# Tuning an antibody against rabphilin-3A

The target, from rabphilin-3A: GSEANSYDSDQATTLGALEFSLLYDQDNSNLQCTIIRAKGLKPMDSNGLADPYVKLHLLPGASKSNKLRTKTLRNTRNPVWNETLQYHGITEEDMQRKTLRISVCDEDKFGHNEFIGETRFSLKKLKANQRKNFNICLERVI

The starting antibody Fv: VH: EVQLVESGGGLVQPGGSLRLSCAASGFDFDIEDMVWVRQAPGKGLEWVAFINDDENKEYYADTMKGRFTISRDNSKNTLYLQMNSLRAEDTAVYYCTRKHPVTDAYDVWGQGTLVTVSS VL: DIQMTQSPSSLSASVGDRVTITCSASSSIDRVYWYQQKPGKSPKPWIYRTSNLLSGVPSRFSGSGSGTDFTLTISSLQPEDFATYYCQHDYSVPWTFGQGTKVEIK

A model of the two together, with the target as the first chain:
Amino acid sequence: GSEANSYDSDQATTLGALEFSLLYDQDNSNLQCTIIRAKGLKPMDSNGLADPYVKLHLLPGASKSNKLRTKTLRNTRNPVWNETLQYHGITEEDMQRKTLRISVCDEDKFGHNEFIGETRFSLKKLKANQRKNFNICLERVI
Amino acid sequence: EVQLVESGGGLVQPGGSLRLSCAASGFDFDIEDMVWVRQAPGKGLEWVAFINDDENKEYYADTMKGRFTISRDNSKNTLYLQMNSLRAEDTAVYYCTRKHPVTDAYDVWGQGTLVTVSS
Amino acid sequence: DIQMTQSPSSLSASVGDRVTITCSASSSIDRVYWYQQKPGKSPKPWIYRTSNLLSGVPSRFSGSGSGTDFTLTISSLQPEDFATYYCQHDYSVPWTFGQGTKVEIK
């Protein structure tokens, strides 16, 4: 079935809301990022439909392993991914110094991706071995 | 300070090759899409090539396809343009620029590097 | 490929004049971008997605249009507005620029 657009988003920002959770498994040096769903996404040029996916960047860093993404879902402003993406080899020093950037993008049929919104989270604020749940409003900075 | 600085321009004979570099600083280069634009002396702007941050999308103007290759090294904050089989009409100032993810406008430009193709 | 044709190619105007520059696409597109370039300098973004002014762009500038026909308008030309203006589309690859419109002091 399809998810209906909800007026509960009338009190959120105009870009949409993103639900995700983070878990740092300290013993295994593993940062788990579960991308749950988004609601009320507003594509920049679309008349109401998006092909959304989520990109993760672990900053600062230049390795291709610092970049992860979800699958693209089609024709929805209320995607449900329920997808866990994992960063391996993440030390406590990394957790003290790095920021996780999470961006939601619309996969455009004209061959360029369209940014919808983002959130950033400083990993030093995450307690080891304790799952933290997030439900945040997406932002754009011009 | 957000900055892009091109280098590697110069004089080259027709049929020759040249590699341009663009050094980036003051922003998170590895998450930004990048573009080359050129301008022949006394002429207008011409879009040359595009590469996204993931390096899985590369687009070229028709006259550059097969001759020019855009690439990036995110560990060095550097964008490149490899130009092969150069022709006189490739003579231009070459600019690197950043495509802003929200506006899609090219918001940061270098000062350009001159490429002259002459026998 | 979509060609972008600007009109006029150049114009001379006085401070205070209303100036209109047009940009015509060879086929229908959804939006245009405008850039300002002064001699010896790199271009600056000016208007994005047809009608939105970049930060720091004076409110005397406006953009409009749809389909194949787009305009940049300066309501009361100021000395710092003398420059060359370029439009560009990003509807399909290649993302071509117009040939430019040079605005000169009369």

The site includes a basic strand surface (K55, K67, R101) with H57 and L59 alongside, and loops bearing acidic D45 and hydrophobic M44, F115 and I142. Target residues have no prefix, while H: and L: mark the antibody's heavy and light chains, each numbered sequentially. Every structure and binding effect described here is a computational prediction, not a measurement.

## CDR-H3 and the light chain

Step 1 is H:K99T/H:D104N, and predicted binding is enhanced. Neither original residue has a steady target contact, and H:T99 has none either. H:N104, however, packs against H112 and hydrogen-bonds to H112 and E114, plausibly because a neutral amide suits an acidic neighbor better than a carboxylate does. The pair becomes the running best.

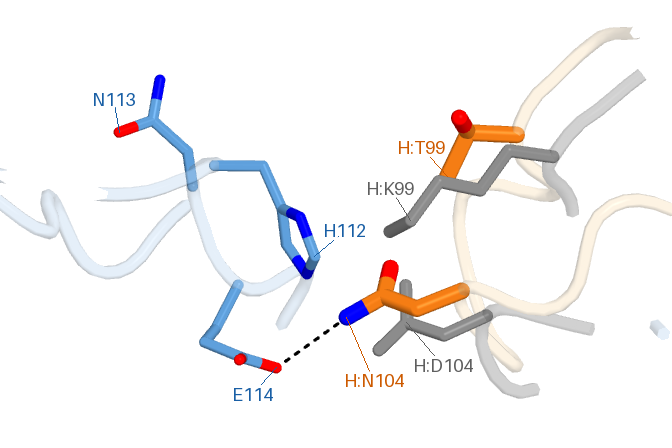
H:D104N/H:K99T near H112, N113 and E114, with old side chains in gray, new ones in orange and target residues in blue. Dashes in these pictures mark polar contacts in a single prediction; some don't hold up in repeat predictions, and the text doesn't count them.

Step 2 is the reversion H:N104D, whose predicted affinity is far lower than that of the running best. No reliable complex emerges. Aspartate cannot donate the amide's hydrogen bonds and probably repels E114. This isolates asparagine as important here, leaving the value of H:T99 unknown.

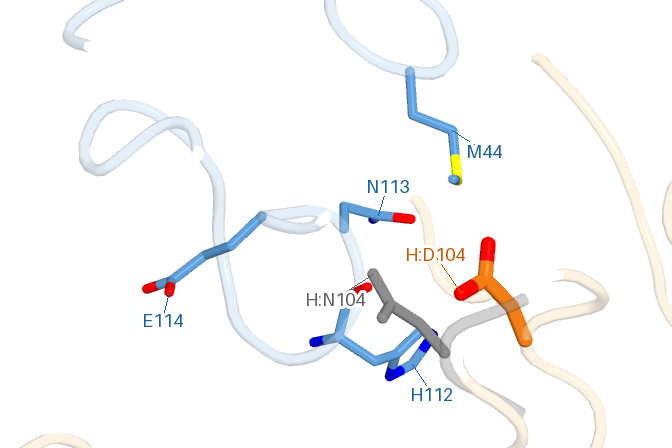
H:N104D with M44, H112, N113 and E114.

In step 3, L:Y48N/L:R49Y seems to strongly disfavor complex formation, and the model cannot place the antibody with confidence. Framework residue L:Y48 only grazes I142, whereas L:R49, in CDR-L2, lies against M44 and forms salt bridges with D45 and E114. Losing that charge is the likelier cause, though the mutations are not separated.

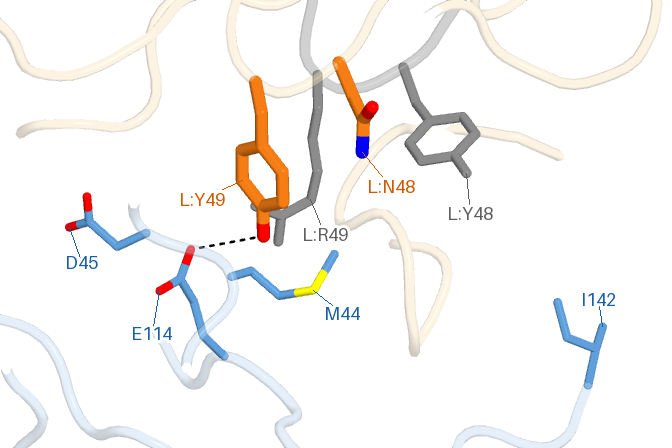
L:R49Y/L:Y48N with M44, D45, E114 and I142.

## CDR-H1 and the strand surface

Computationally, step 4's H:I31M/H:N104D binds far less favorably than the running best. H:I31 normally rests on H57, L59 and R101, but this variant has no dependable pose to inspect. Since H:N104D does as much damage alone, we learn little about methionine.

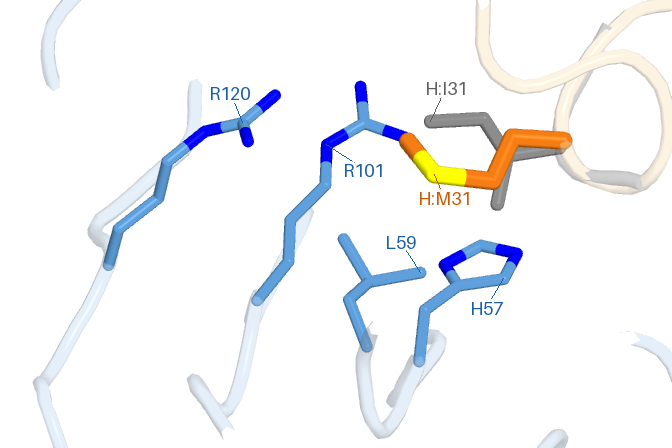
H:I31M with H57, L59, R101 and R120.

With H:I31N in step 5, predicted binding gets worse. Asparagine keeps touching H57 and hydrogen-bonds to it, but gives up L59 and R101. The hydrogen bond from H:D53 to H57 also disappears. A small polar group seems a poor substitute for hydrophobic coverage.

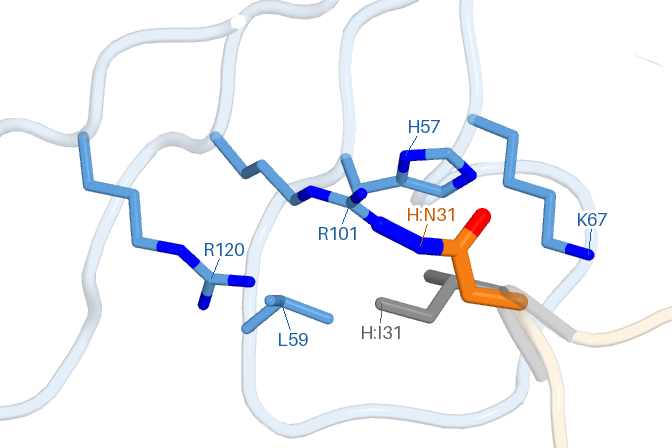
H:I31N with H57, L59, K67, R101 and R120.

Step 6 brings H:D30P/H:K57N, and modelled binding is diminished. Proline preserves position 30's backbone hydrogen bond to K67 and adds packing against A62. In CDR-H2, H:K57 hydrogen-bonds to N113 and the backbones of D108 and G111, while the shorter asparagine merely brushes G111. That lost reach may be responsible, although proline could contribute.

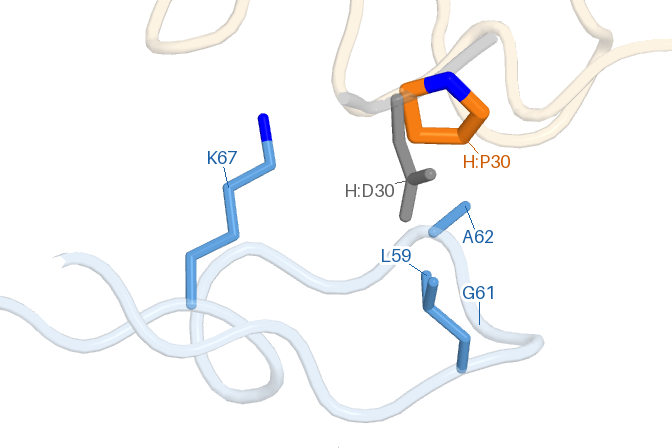
H:D30P with L59, G61, A62 and K67.

## The acidic and hydrophobic patches

Step 7's variant, L:R31Q, has a lower predicted affinity than the running best. The CDR-L1 arginine forms salt bridges with D45 and E114, whereas glutamine holds no steady contact. Polarity alone is apparently not enough beside these carboxylates.

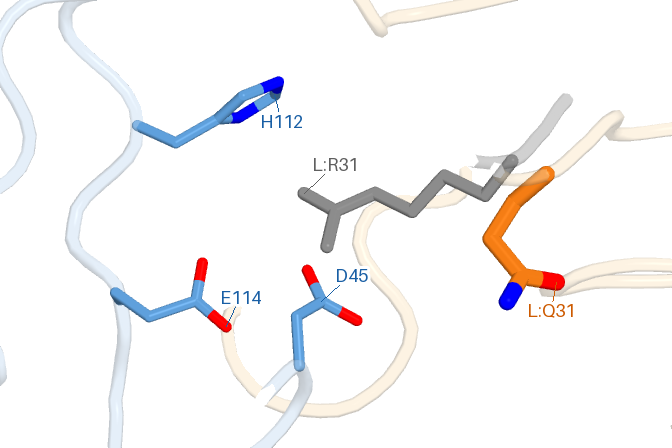
L:R31Q with D45, H112 and E114.

In step 8, H:I31Q/H:V102I seems to disfavor complex formation in the model. H:I102 covers the same M44, F115, R140 and I142 as valine. H:Q31 retains H57 and L59 but trades packing on R101 for a hydrogen bond, and H:D53 again loses its bond to H57. The echo of step 5 points toward the polar amide, without clearing isoleucine.

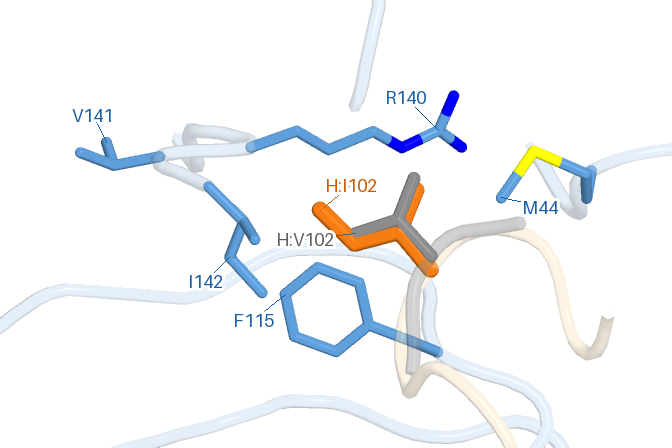
H:V102I with M44, F115, R140, V141 and I142.

## Around K67

Computationally, step 9's H:D53Y binds much less favorably than the running best, with no trustworthy pose. This CDR-H2 aspartate pairs with K55 and K67 and hydrogen-bonds to H57. Tyrosine removes the charge and may be too bulky for the space.

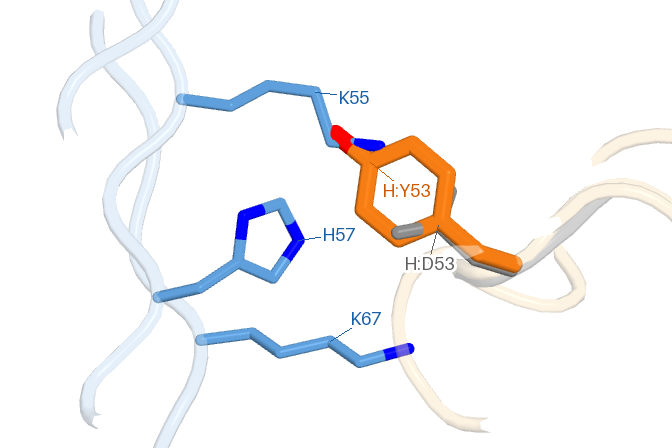
H:D53Y laid onto the earlier design's pose, with K55, H57 and K67.

With H:D30E in step 10, predicted binding stays about where it was. Glutamate adds contact with L59 and keeps the backbone hydrogen bond to K67, which needs no particular side chain. The running best retains aspartate.

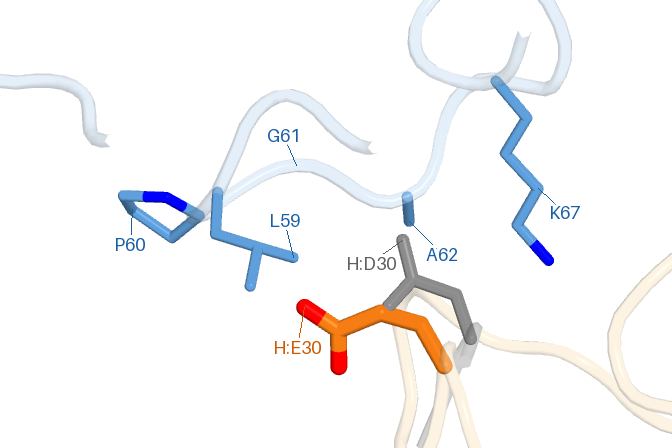
H:D30E with L59, P60, G61, A62 and K67.

Step 11 is H:D30S, and computed binding is roughly preserved. Serine keeps the same backbone bond and adds a hydrogen bond to the backbone of G61, while some contacts elsewhere fade. Charge appears dispensable here, but the mutation is not carried forward.

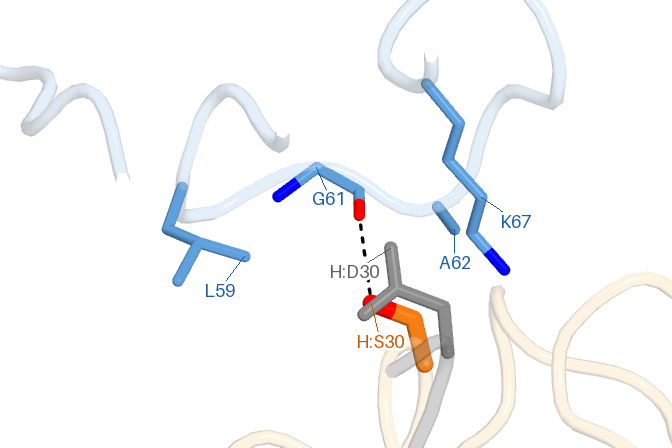
H:D30S with L59, G61, A62 and K67.

Step 12's H:D53S/L:D90W variant has a far lower predicted affinity, and its placement is uncertain. Serine may be too short to engage the lysines, while tryptophan could crowd H112, which L:D90 in CDR-L3 packs against and hydrogen-bonds to. Either could be the cause.

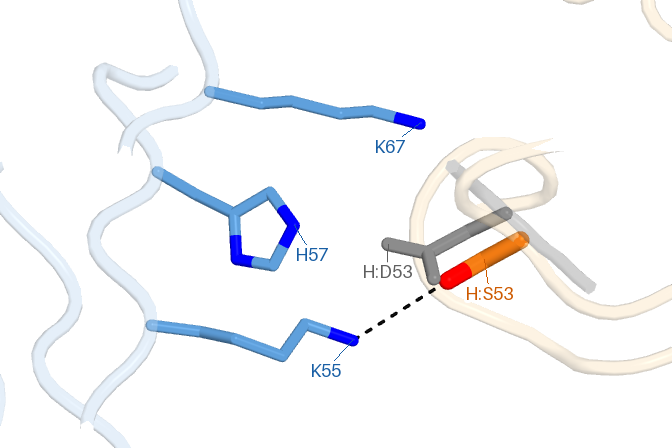
H:D53S with K55, H57 and K67.

## Around R101

In step 13, H:P101E seems to favor complex formation in the model. The CDR-H3 proline makes only glancing contact with F115. Glutamate packs against that ring and forms a salt bridge with the target's R101, apparently outweighing losses such as the H:V102 contact with M44 and the H:N104 hydrogen bond to H112. It joins the running best.

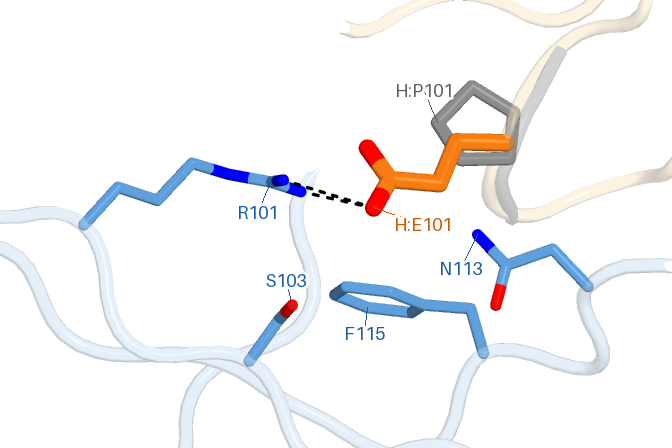
H:P101E with R101, S103, N113 and F115.

Computationally, step 14's H:I31Y/H:D53Q binds comparably to the running best. Tyrosine covers H57 and L59, with K67 replacing R101 as a partner. Glutamine exchanges the salt bridges to K55 and K67 for a hydrogen bond to K67, while H:E101 picks up K55. Position 53 can therefore be neutral in this setting, perhaps because H:E101 compensates. Neither mutation is kept.

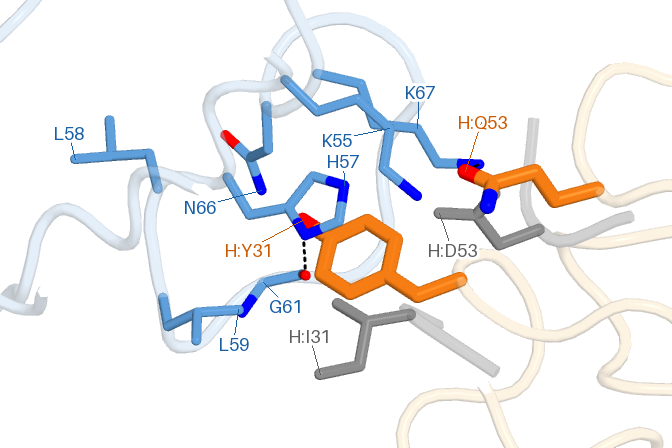
H:I31Y/H:D53Q with K55, H57, L59 and K67.

## The light chain beside F110

With H:I31M/L:V93P in step 15, predicted binding gets better. Methionine keeps isoleucine's partners, H57, L59 and R101. In CDR-L3, proline packs against F110 where valine had no steady contact, and H:Y59 and L:S92 also settle onto that ring. This added burial may explain the gain, but neither mutation is tested alone. Both enter the running best.

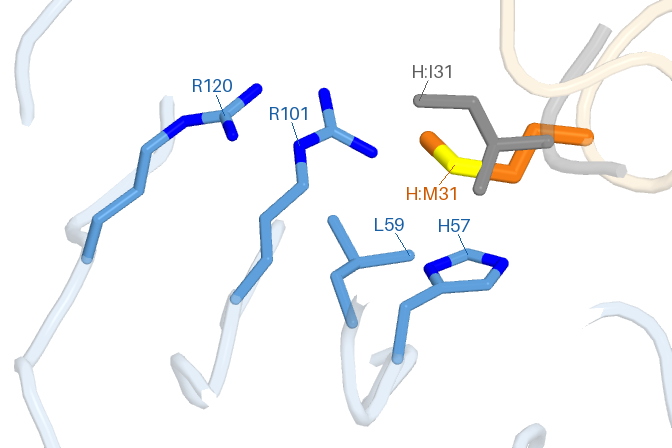
H:I31M with H57, L59, R101 and R120.

Step 16 is L:R49L/L:Y91W, and modelled binding is diminished. Tryptophan, like tyrosine, only skims F110 and H112. Leucine keeps M44 but forfeits the salt bridges to D45 and E114. L:R31 also loses D45, and L:D30 ends up near that like charge. As in step 3, the missing arginine is the main suspect.

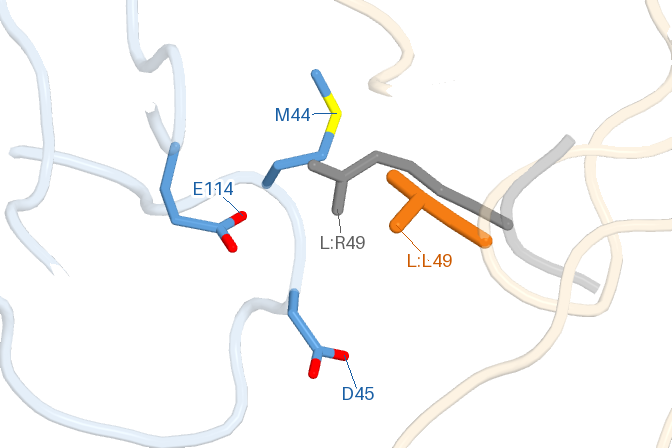
L:R49L with M44, D45 and E114.

## What the target wants

The best design overall comes from step 15 and carries H:I31M/H:K99T/H:P101E/H:D104N/L:V93P. It has a confidently modelled interface and is predicted to bind far better than the starting antibody.

Its sequence: VH: EVQLVESGGGLVQPGGSLRLSCAASGFDFDMEDMVWVRQAPGKGLEWVAFINDDENKEYYADTMKGRFTISRDNSKNTLYLQMNSLRAEDTAVYYCTRTHEVTNAYDVWGQGTLVTVSS VL: DIQMTQSPSSLSASVGDRVTITCSASSSIDRVYWYQQKPGKSPKPWIYRTSNLLSGVPSRFSGSGSGTDFTLTISSLQPEDFATYYCQHDYSPPWTFGQGTKVEIK

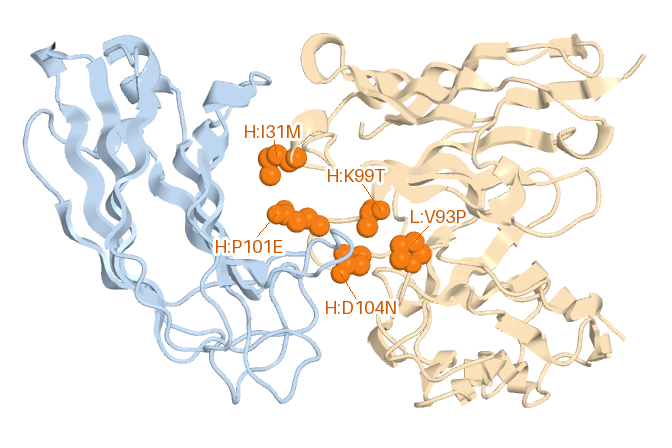
The whole final complex, with the target in pale blue, the antibody in pale orange and side chains that differ from the start as orange spheres.

The predictions favor matching charge patch by patch. On the basic side, H:E101 pairs with K55 and R101, H:D53 and H:D54 with K67, and H:E55 with K64. On the acidic side, D45 and E114 call for arginines at L:31 and L:49, with a neutral asparagine nearby at H:104.

They also favor hydrophobic coverage: methionine or isoleucine at H:31 over H57 and L59, valine at H:102 against F115 and I142, and L:P93 with H:Y59 around F110. H:30 binds through its backbone and accepts aspartate, glutamate or serine.

The clearest things to avoid are aspartate at H:104, tyrosine at H:53, asparagine at H:31 and glutamine at L:31. Replacing L:R49, H:K57 or L:D90 also looks risky, though that evidence comes only from paired mutations.